# Tuning a nanobody against an Actinomycetes protein

The target is a methylated-DNA-[protein]-cysteine S-methyltransferase DNA binding domain-containing protein from Actinomycetes.

Target sequence: MDARRELIIERVLRCVELVPPGRVASYGAIAAICGIGPRQVGSIMRHYGSGVPWWRITSHAGDIGGDHHDAARPIWAEEGIELKPNGLGCRYADYAADMAELERRWREAIADLPDPDAVDLDASA

Starting nanobody, numbered sequentially along the chain: QLQLVESGGGLVQAGGSMRLSCAASRNIISDDVGWHRQAPGKQRELVAKISIVTTSYADSVKGRFTISRDNTKNTVYLQMNSLKVEDTAVYYCAARKRNSPPVYWGQGTQVTVSS

Here is the predicted structure of the unmutated complex.
Amino acid sequence: MDARRELIIERVLRCVELVPPGRVASYGAIAAICGIGPRQVGSIMRHYGSGVPWWRITSHAGDIGGDHHDAARPIWAEEGIELKPNGLGCRYADYAADMAELERRWREAIADLPDPDAVDLDASA
Amino acid sequence: QLQLVESGGGLVQAGGSMRLSCAASRNIISDDVGWHRQAPGKQRELVAKISIVTTSYADSVKGRFTISRDNTKNTVYLQMNSLKVEDTAVYYCAARKRNSPPVYWGQGTQVTVSS
Repeated sequence: MDARRELIIERVLRCVELVPPGRVASYGAIAAICGIGPRQVGSIMRHYGSGVPWWRITSHAGDIGGDHHDAARPIWAEEGIELKPNGLGCRYADYAADMAELERRWREAIADLPDPDAVDLDASA
Repeated sequence: QLQLVESGGGLVQAGGSMRLSCAASRNIISDDVGWHRQAPGKQRELVAKISIVTTSYADSVKGRFTISRDNTKNTVYLQMNSLKVEDTAVYYCAARKRNSPPVYWGQGTQVTVSS
């Protein structure tokens, strides 16, 4: 795995860690903050996200895919996030984190990391 | 559940080198993985730690020990150079999912440095 990809993974995981209890963010919102695509966020979360609050990351509608909504339900109850009638997620608009504040905190949280694009310059030899 | 198996310990003369291995039962790239050691009569201490993008070392081993990871083998290594009698201890591999308690421990491997 190359250093640029490892930095991108870490940037995403730190962003997800900053979503507060009782709040959610969509894959698209995380992607926009981190400067990558939503499918890349989804792949990172699937492979590396078990140690971060994955239950706070949803579709734009507030849904969690696959069997993960069953695992998220008791955690959401603890955090005060109510299910929609469809049972697959929450009403996104009611629980969406403040995206401007999330981005601000994220920029502070990644200040110690190298720029992923600077790593690409080292690979040009 | 995560299983960790250490190997590579044994007897070595002072000034020598040894590499410890910690094989994990799953991918550990996003885990915090560390080597700890416990000398007779002493508390267990963190020696080296590796995460996705960072490594860190106890002051007593900086410049002599190197932690590394092979993600294709789910294995973390501790390369120990310029070994001293004071490095004699049982060495434990420990891993935890990011920000999660529980810590999973291997059973340990003995390193004995003779003068």

Every structure and binding outcome here comes from computation, and none has been measured.

## CDR3 and the target's glutamates

Step 1 changes both lysine 97 and arginine 98 of the nanobody to histidine. Predicted binding is weaker than for the starting design, which remains the incumbent, the best design so far. In that design, Lys97 only grazes the target's Ser50 and Gly51. Arg98 forms salt bridges with the target's Glu10 and Glu17 and rests against Leu13, Glu17 and Gly51, despite the like charge of nearby Arg14. The variant cannot be placed reliably on the target. Losing the salt bridges is a likely cause, though the paired mutations cannot be judged separately.

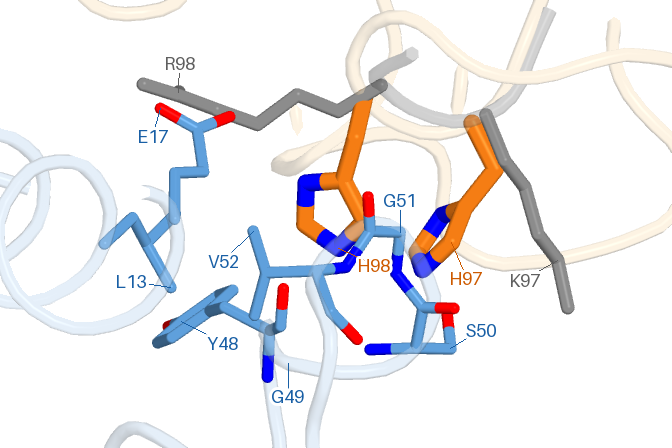
Lysine 97 and arginine 98 to histidine, overlaid on the earlier pose, with old side chains in gray, new ones in orange and target residues, including Leu13, Glu17 and Ser50, in blue. Throughout, dashed lines are the polar contacts of just the one model drawn; the text follows the consensus of the predictions, so the two can differ.

Step 2 changes arginine 98 to lysine, which is predicted to hurt binding. The positive charge stays, yet no dependable bound structure emerges. Charge alone seems insufficient: arginine's longer reach and broad guanidinium group may be what lets it span the target's Glu10 and Glu17.

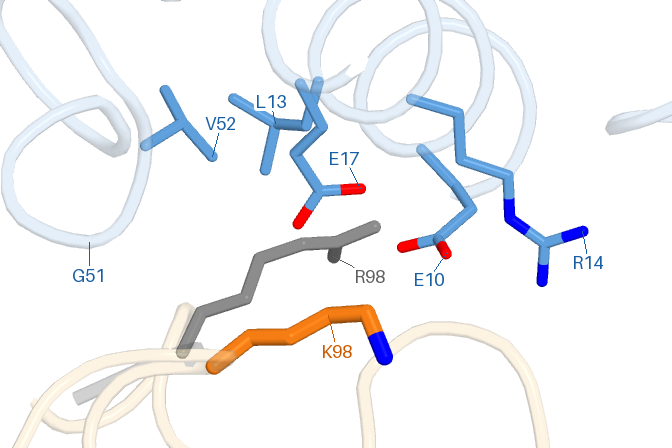
Arginine 98 to lysine, overlaid on the earlier pose beside target Glu10, Arg14 and Glu17.

## The CDR1 and CDR3 contacts around Tyr48 and Glu17

Step 3 pairs isoleucine 29 to leucine with serine 30 to glutamine, and the variant is expected to bind the target worse. In the incumbent's CDR1, Ile29 lies against the target's Met1 and Tyr48, while Ser30 touches Tyr48 and hydrogen-bonds to its backbone. The variant's placement is uncertain, and either mutation could be responsible.

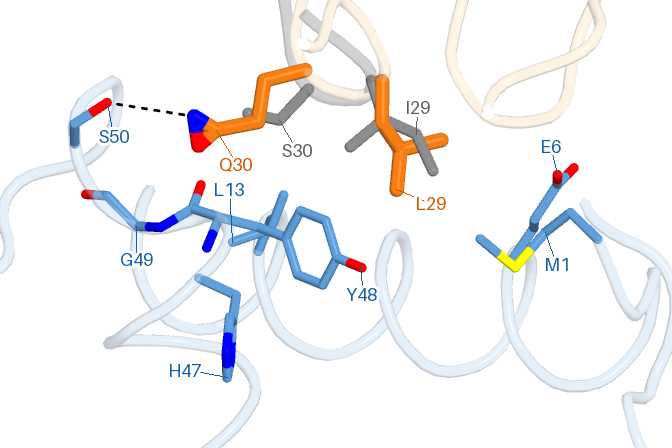
Isoleucine 29 to leucine and serine 30 to glutamine, with target Met1, Glu6 and Tyr48.

Step 4 takes asparagine 99 to tyrosine, and modelled binding strength falls below the incumbent's. Asn99, in CDR3, hydrogen-bonds to the target's Glu17. A bulky ring may not fit where the small amide does, although there is no trustworthy model of the complex to confirm it.

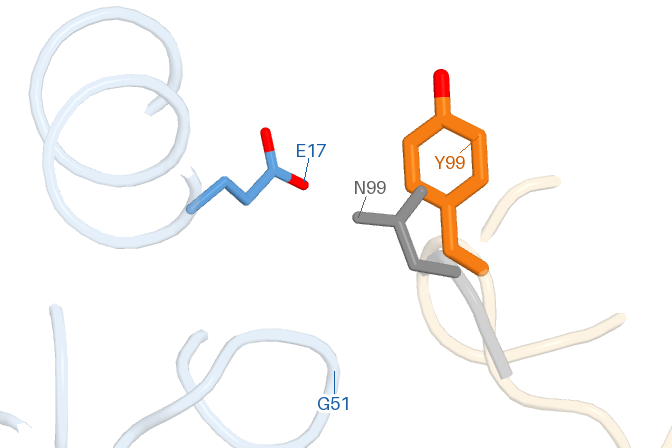
Asparagine 99 to tyrosine, overlaid on the earlier pose near target Glu17 and Gly51.

Step 5, isoleucine 29 to phenylalanine, helps predicted binding. Where Ile29 meets the target's Met1 and Tyr48, Phe29 keeps Tyr48 and reaches Glu6 and Ile9 on a target helix. The nanobody's framework residue Arg69 also gains a salt bridge with target Glu6. The larger aromatic side chain plausibly fills the space between that helix and Tyr48 more completely. This variant becomes the incumbent.

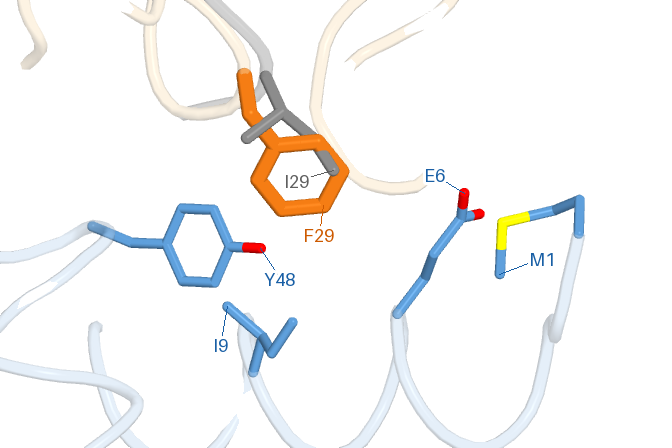
Isoleucine 29 to phenylalanine, with target Met1, Glu6, Ile9 and Tyr48.

Step 6 changes serine 30 to leucine. So here's the deal with this variant: it is predicted to bind far worse. Leucine has no hydroxyl to stand in for Ser30's, probably costing the hydrogen bond to the backbone of target Tyr48, and it needs more room. No convincing binding arrangement is found.

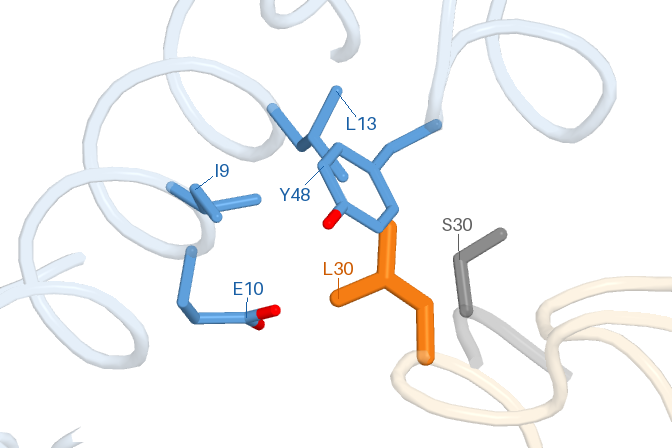
Serine 30 to leucine, with target Ile9, Glu10, Leu13 and Tyr48.

Step 7 takes arginine 98 to glutamine, and computed binding strength is far lower than the incumbent's. Glutamine can form hydrogen bonds, but as a neutral residue it cannot replace the salt bridges to the target's Glu10 and Glu17. The nanobody no longer has a well-defined position on the target.

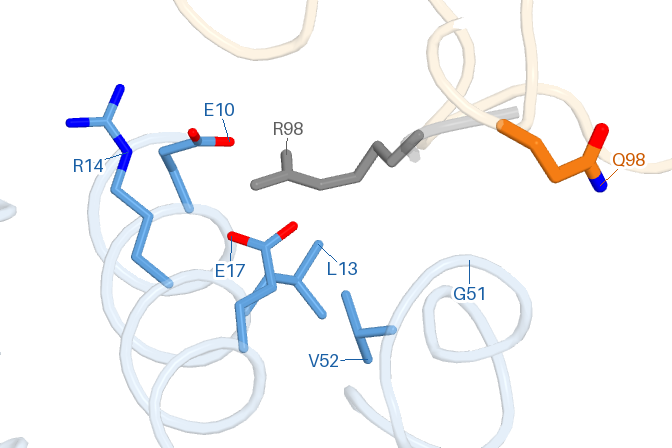
Arginine 98 to glutamine, overlaid on the earlier pose near target Glu10, Leu13 and Glu17.

Step 8, arginine 98 to asparagine, is predicted to hurt binding badly. Again the complex cannot be modelled with confidence. Asparagine is neutral and shorter still, so it probably gives up Arg98's packing against target Leu13 and Gly51 along with the salt bridges.

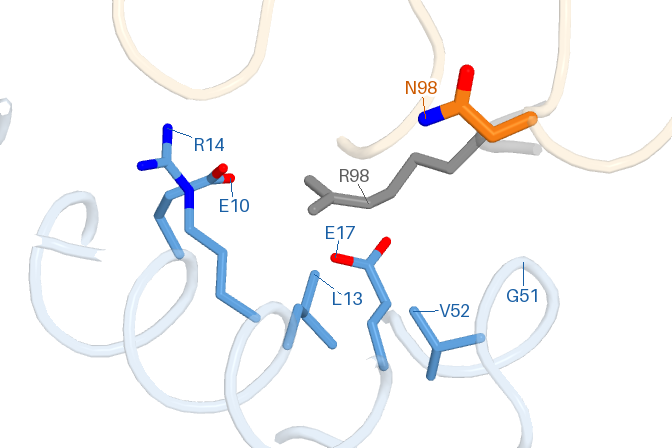
Arginine 98 to asparagine, overlaid on the earlier pose near target Glu10, Leu13, Glu17 and Gly51.

Step 9 combines isoleucine 28 to valine with serine 30 to threonine, and this variant is expected to bind better. Position 28 has no consistent contact with the target before or after. At position 30, serine's hydrogen bond to the backbone of target Tyr48 gives way to threonine packing against that residue. The added methyl group may suit the aromatic surface, but neither mutation is tested alone. Both join Phe29 in the new incumbent.

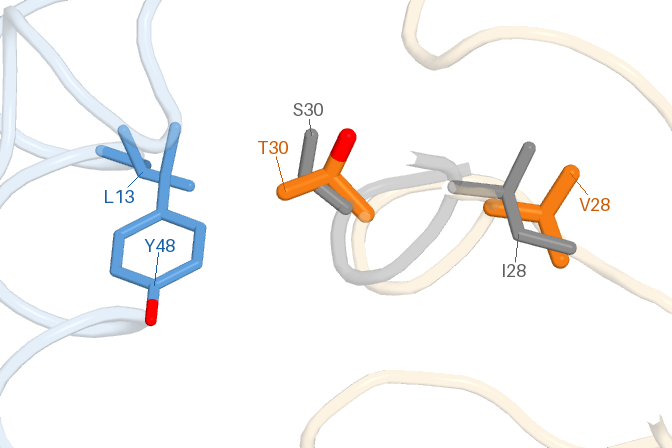
Isoleucine 28 to valine and serine 30 to threonine, with target Leu13 and Tyr48.

## Along CDR3 and beside the target's Ser50 loop

Step 10 changes proline 102 to glutamate, and predicted binding strength is far higher than the incumbent's. Neither residue makes a lasting contact with the target, so the contacts do not explain the gain. Replacing a rigid proline with a charged residue could alter CDR3's shape or electrostatics, but that is conjecture. Glu102 is carried forward.

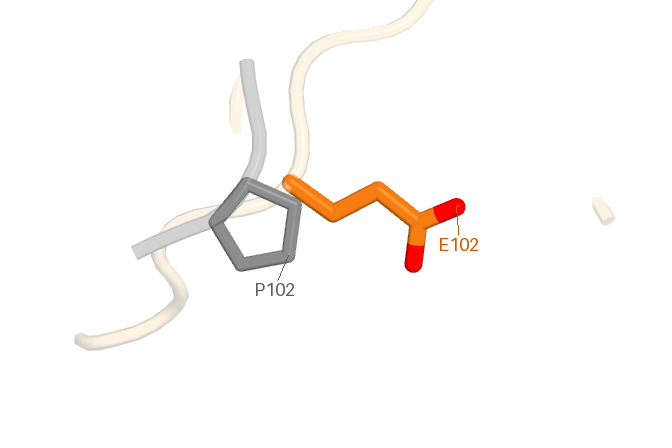
Proline 102 to glutamate, with no target residue close enough to be drawn.

Step 11, asparagine 99 to serine, sharply hurts modelled binding. In the current incumbent, Asn99 hydrogen-bonds to the target's Glu17 and to the backbone of its Gly51. Ser99 keeps only the bond to Glu17, which suggests that it is too short to link the target's helix and loop.

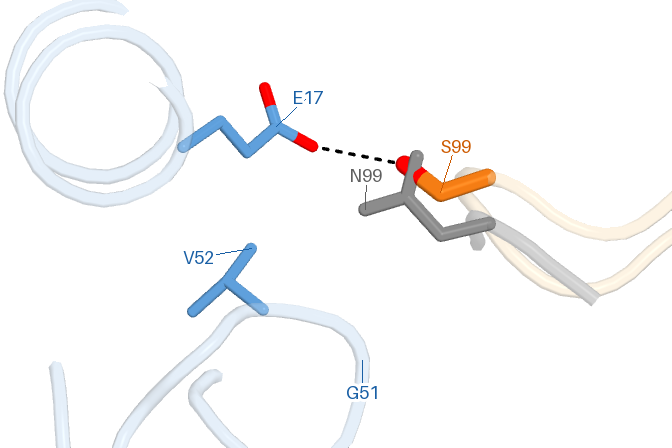
Asparagine 99 to serine, with target Glu17, Gly51 and Val52.

Step 12 takes threonine 30 to isoleucine, and the prediction is that it binds worse. Ile30 still sits against target Tyr48. Elsewhere, the nanobody's Val53 picks up target Leu113, while its Lys97 loses target Ser50. Trading a hydroxyl for a larger hydrocarbon group may nudge the nanobody into a less favorable position.

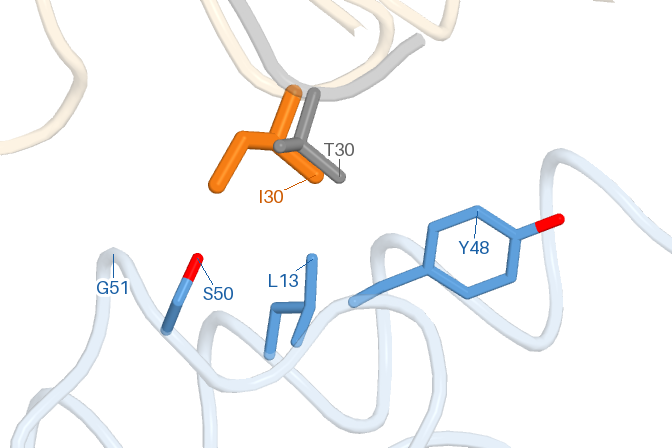
Threonine 30 to isoleucine, with target Leu13, Tyr48 and Ser50.

Step 13 changes asparagine 99 to histidine, and computed binding strength lands far below the incumbent's. His99 hydrogen-bonds to target Glu17 and presses against it, but the bond to the Gly51 backbone disappears. The nanobody's Lys97 also parts from target Ser50. Extra contact with the helix apparently cannot make up for letting go of the loop.

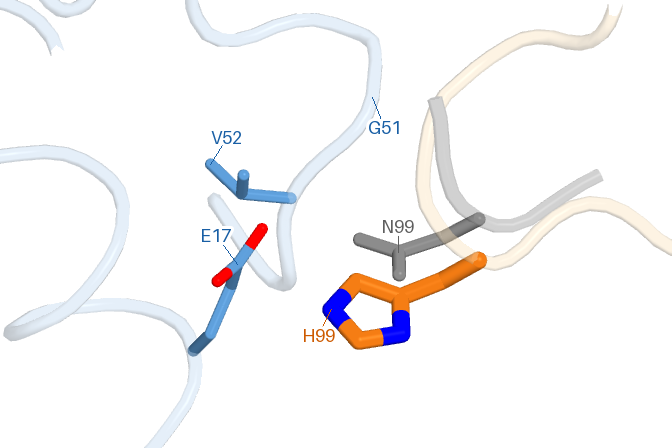
Asparagine 99 to histidine, with target Glu17, Gly51 and Val52.

Step 14, lysine 97 to glycine, is roughly neutral for predicted binding, and the incumbent keeps Lys97. Removing the side chain ends its contact with target Ser50 at little apparent cost. Losing that same contact is therefore unlikely to be the main problem in steps 12 and 13.

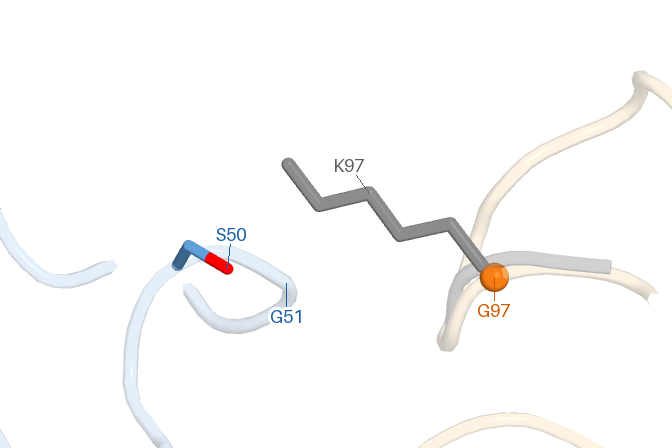
Lysine 97 to glycine, with target Ser50 and Gly51.

## The CDR loops against the target's helices

Step 15 pairs isoleucine 52 to leucine with valine 53 to isoleucine, both in CDR2. Here's the deal: the variant is expected to bind worse. Ile52 touches target Glu6, and Leu52 adds Ile9 and Glu10. Val53 meets target Leu7 and Glu10, whereas Ile53 meets Glu6, Glu10 and Leu113. Wider contact need not mean a better fit. The loss of Leu7 might matter, but the contacts give no clear explanation, and neither mutation can be singled out.

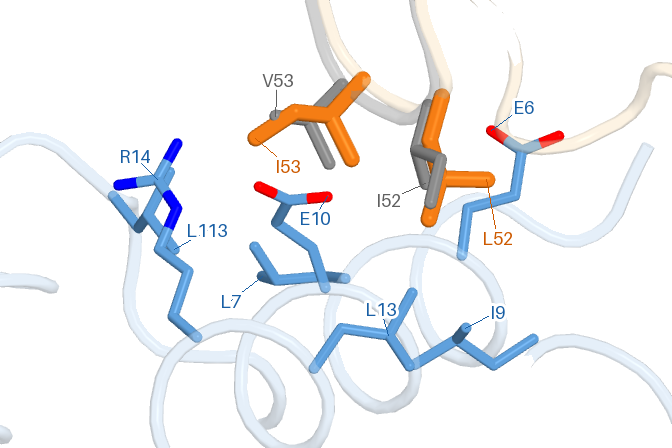
Isoleucine 52 to leucine and valine 53 to isoleucine, with target Glu6, Leu7, Ile9, Glu10 and Leu113.

Step 16 takes arginine 98 to methionine, and modelled binding is far weaker than the incumbent's. Methionine could in principle mimic arginine's packing against target Leu13, but it offers no charge to Glu10 or Glu17. No reliable complex emerges, suggesting that a long, flexible side chain is not enough here.

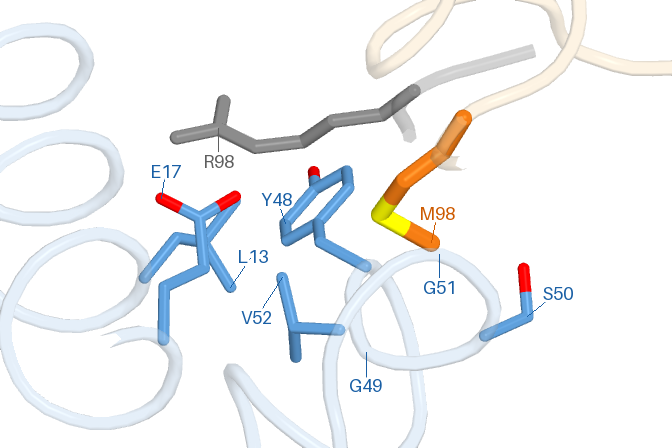
Arginine 98 to methionine, overlaid on the earlier pose near target Leu13, Glu17 and Gly51.

Step 17, asparagine 99 to arginine, is predicted to hurt binding severely. A positive charge beside target Glu17 sounds attractive, yet Arg99 merely leans against it without forming a salt bridge. The hydrogen bonds to Glu17 and the Gly51 backbone are gone, as is the contact between the nanobody's Lys97 and target Ser50. Hydrogen-bond geometry seems to matter more here than charge.

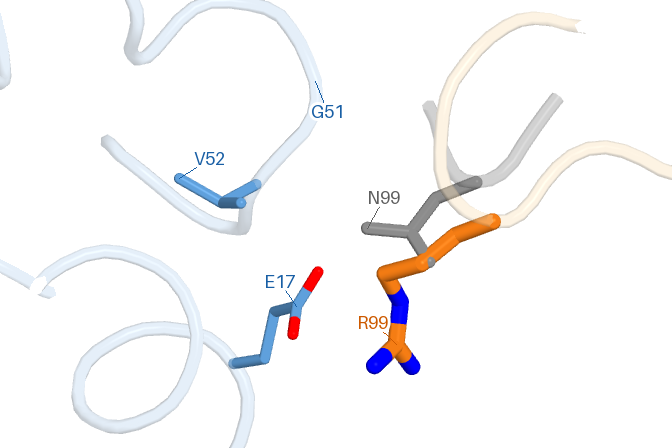
Asparagine 99 to arginine, with target Glu17, Gly51 and Val52.

Step 18 changes phenylalanine 29 to glycine, and the variant is expected to bind far worse. In the incumbent, the ring nestles among the target's Met1, Glu6, Ile9 and Tyr48. Glycine removes that packing surface and may also loosen CDR1, which could explain why the variant has no clear binding position.

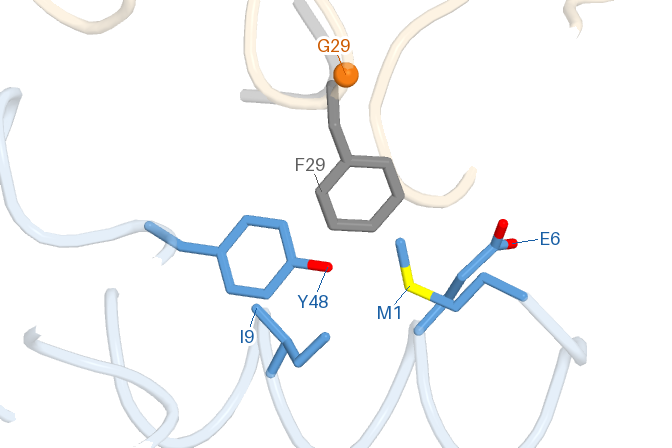
Phenylalanine 29 to glycine, with target Met1, Glu6, Ile9 and Tyr48.

Step 19 takes threonine 30 to glycine, and predicted binding strength is far lower than the incumbent's. Thr30 rests against target Tyr48, while Gly30 holds no stable contact. Both the lost packing and a more flexible backbone may contribute.

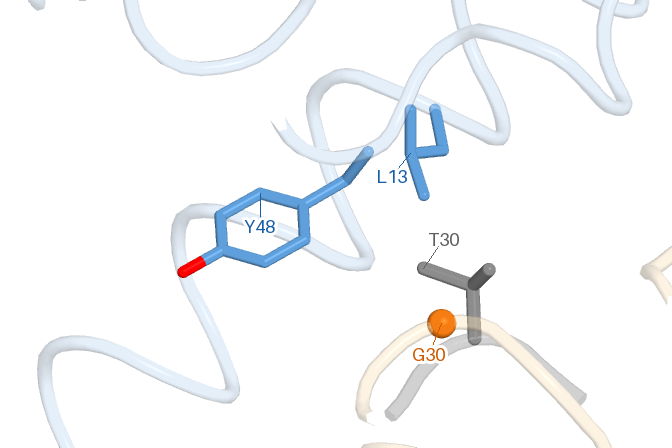
Threonine 30 to glycine, with target Leu13 and Tyr48.

## The interface as a whole

The best design is the one from step 10, predicted to bind far better than the start. It carries isoleucine 28 to valine, isoleucine 29 to phenylalanine, serine 30 to threonine and proline 102 to glutamate.

Final nanobody: QLQLVESGGGLVQAGGSMRLSCAASRNVFTDDVGWHRQAPGKQRELVAKISIVTTSYADSVKGRFTISRDNTKNTVYLQMNSLKVEDTAVYYCAARKRNSPEVYWGQGTQVTVSS

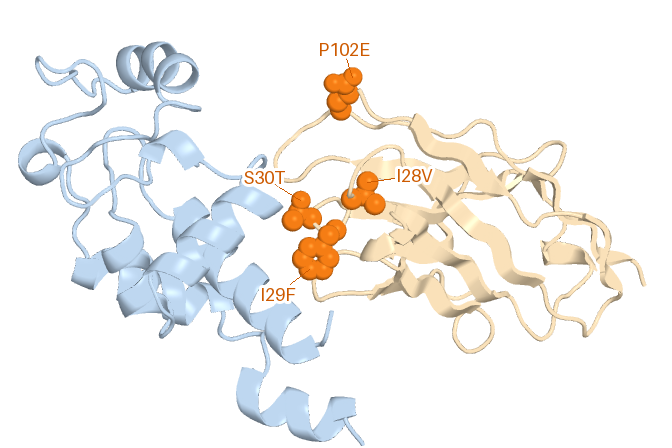
The final complex, with the target in pale blue, the nanobody in pale orange and side chains that differ from the start as orange spheres.

In CDR3, the predictions favor arginine at 98, bridging the target's Glu10 and Glu17, and asparagine at 99, linking target Glu17 to the Gly51 backbone. Every replacement tried at either position fares worse, even lysine for arginine. Lys97 appears dispensable. Glutamate is strongly preferred to proline at 102, for reasons the contacts do not reveal.

In CDR1, they favor a large aromatic side chain at 29, packed among the target's Met1, Glu6, Ile9 and Tyr48. Position 30 does best with a small, hydroxyl-bearing residue beside target Tyr48, with threonine coming out ahead when paired with Val28. In CDR2, the branched hydrophobic pair Ile52 and Val53 suits the target helix bearing Glu6, Leu7 and Glu10, while framework Arg69 supplies a positive partner for Glu6.

The predictions argue against glycine at 29 or 30, bulky side chains at 30, and any swap at 98 or 99 that preserves only part of what arginine and asparagine provide.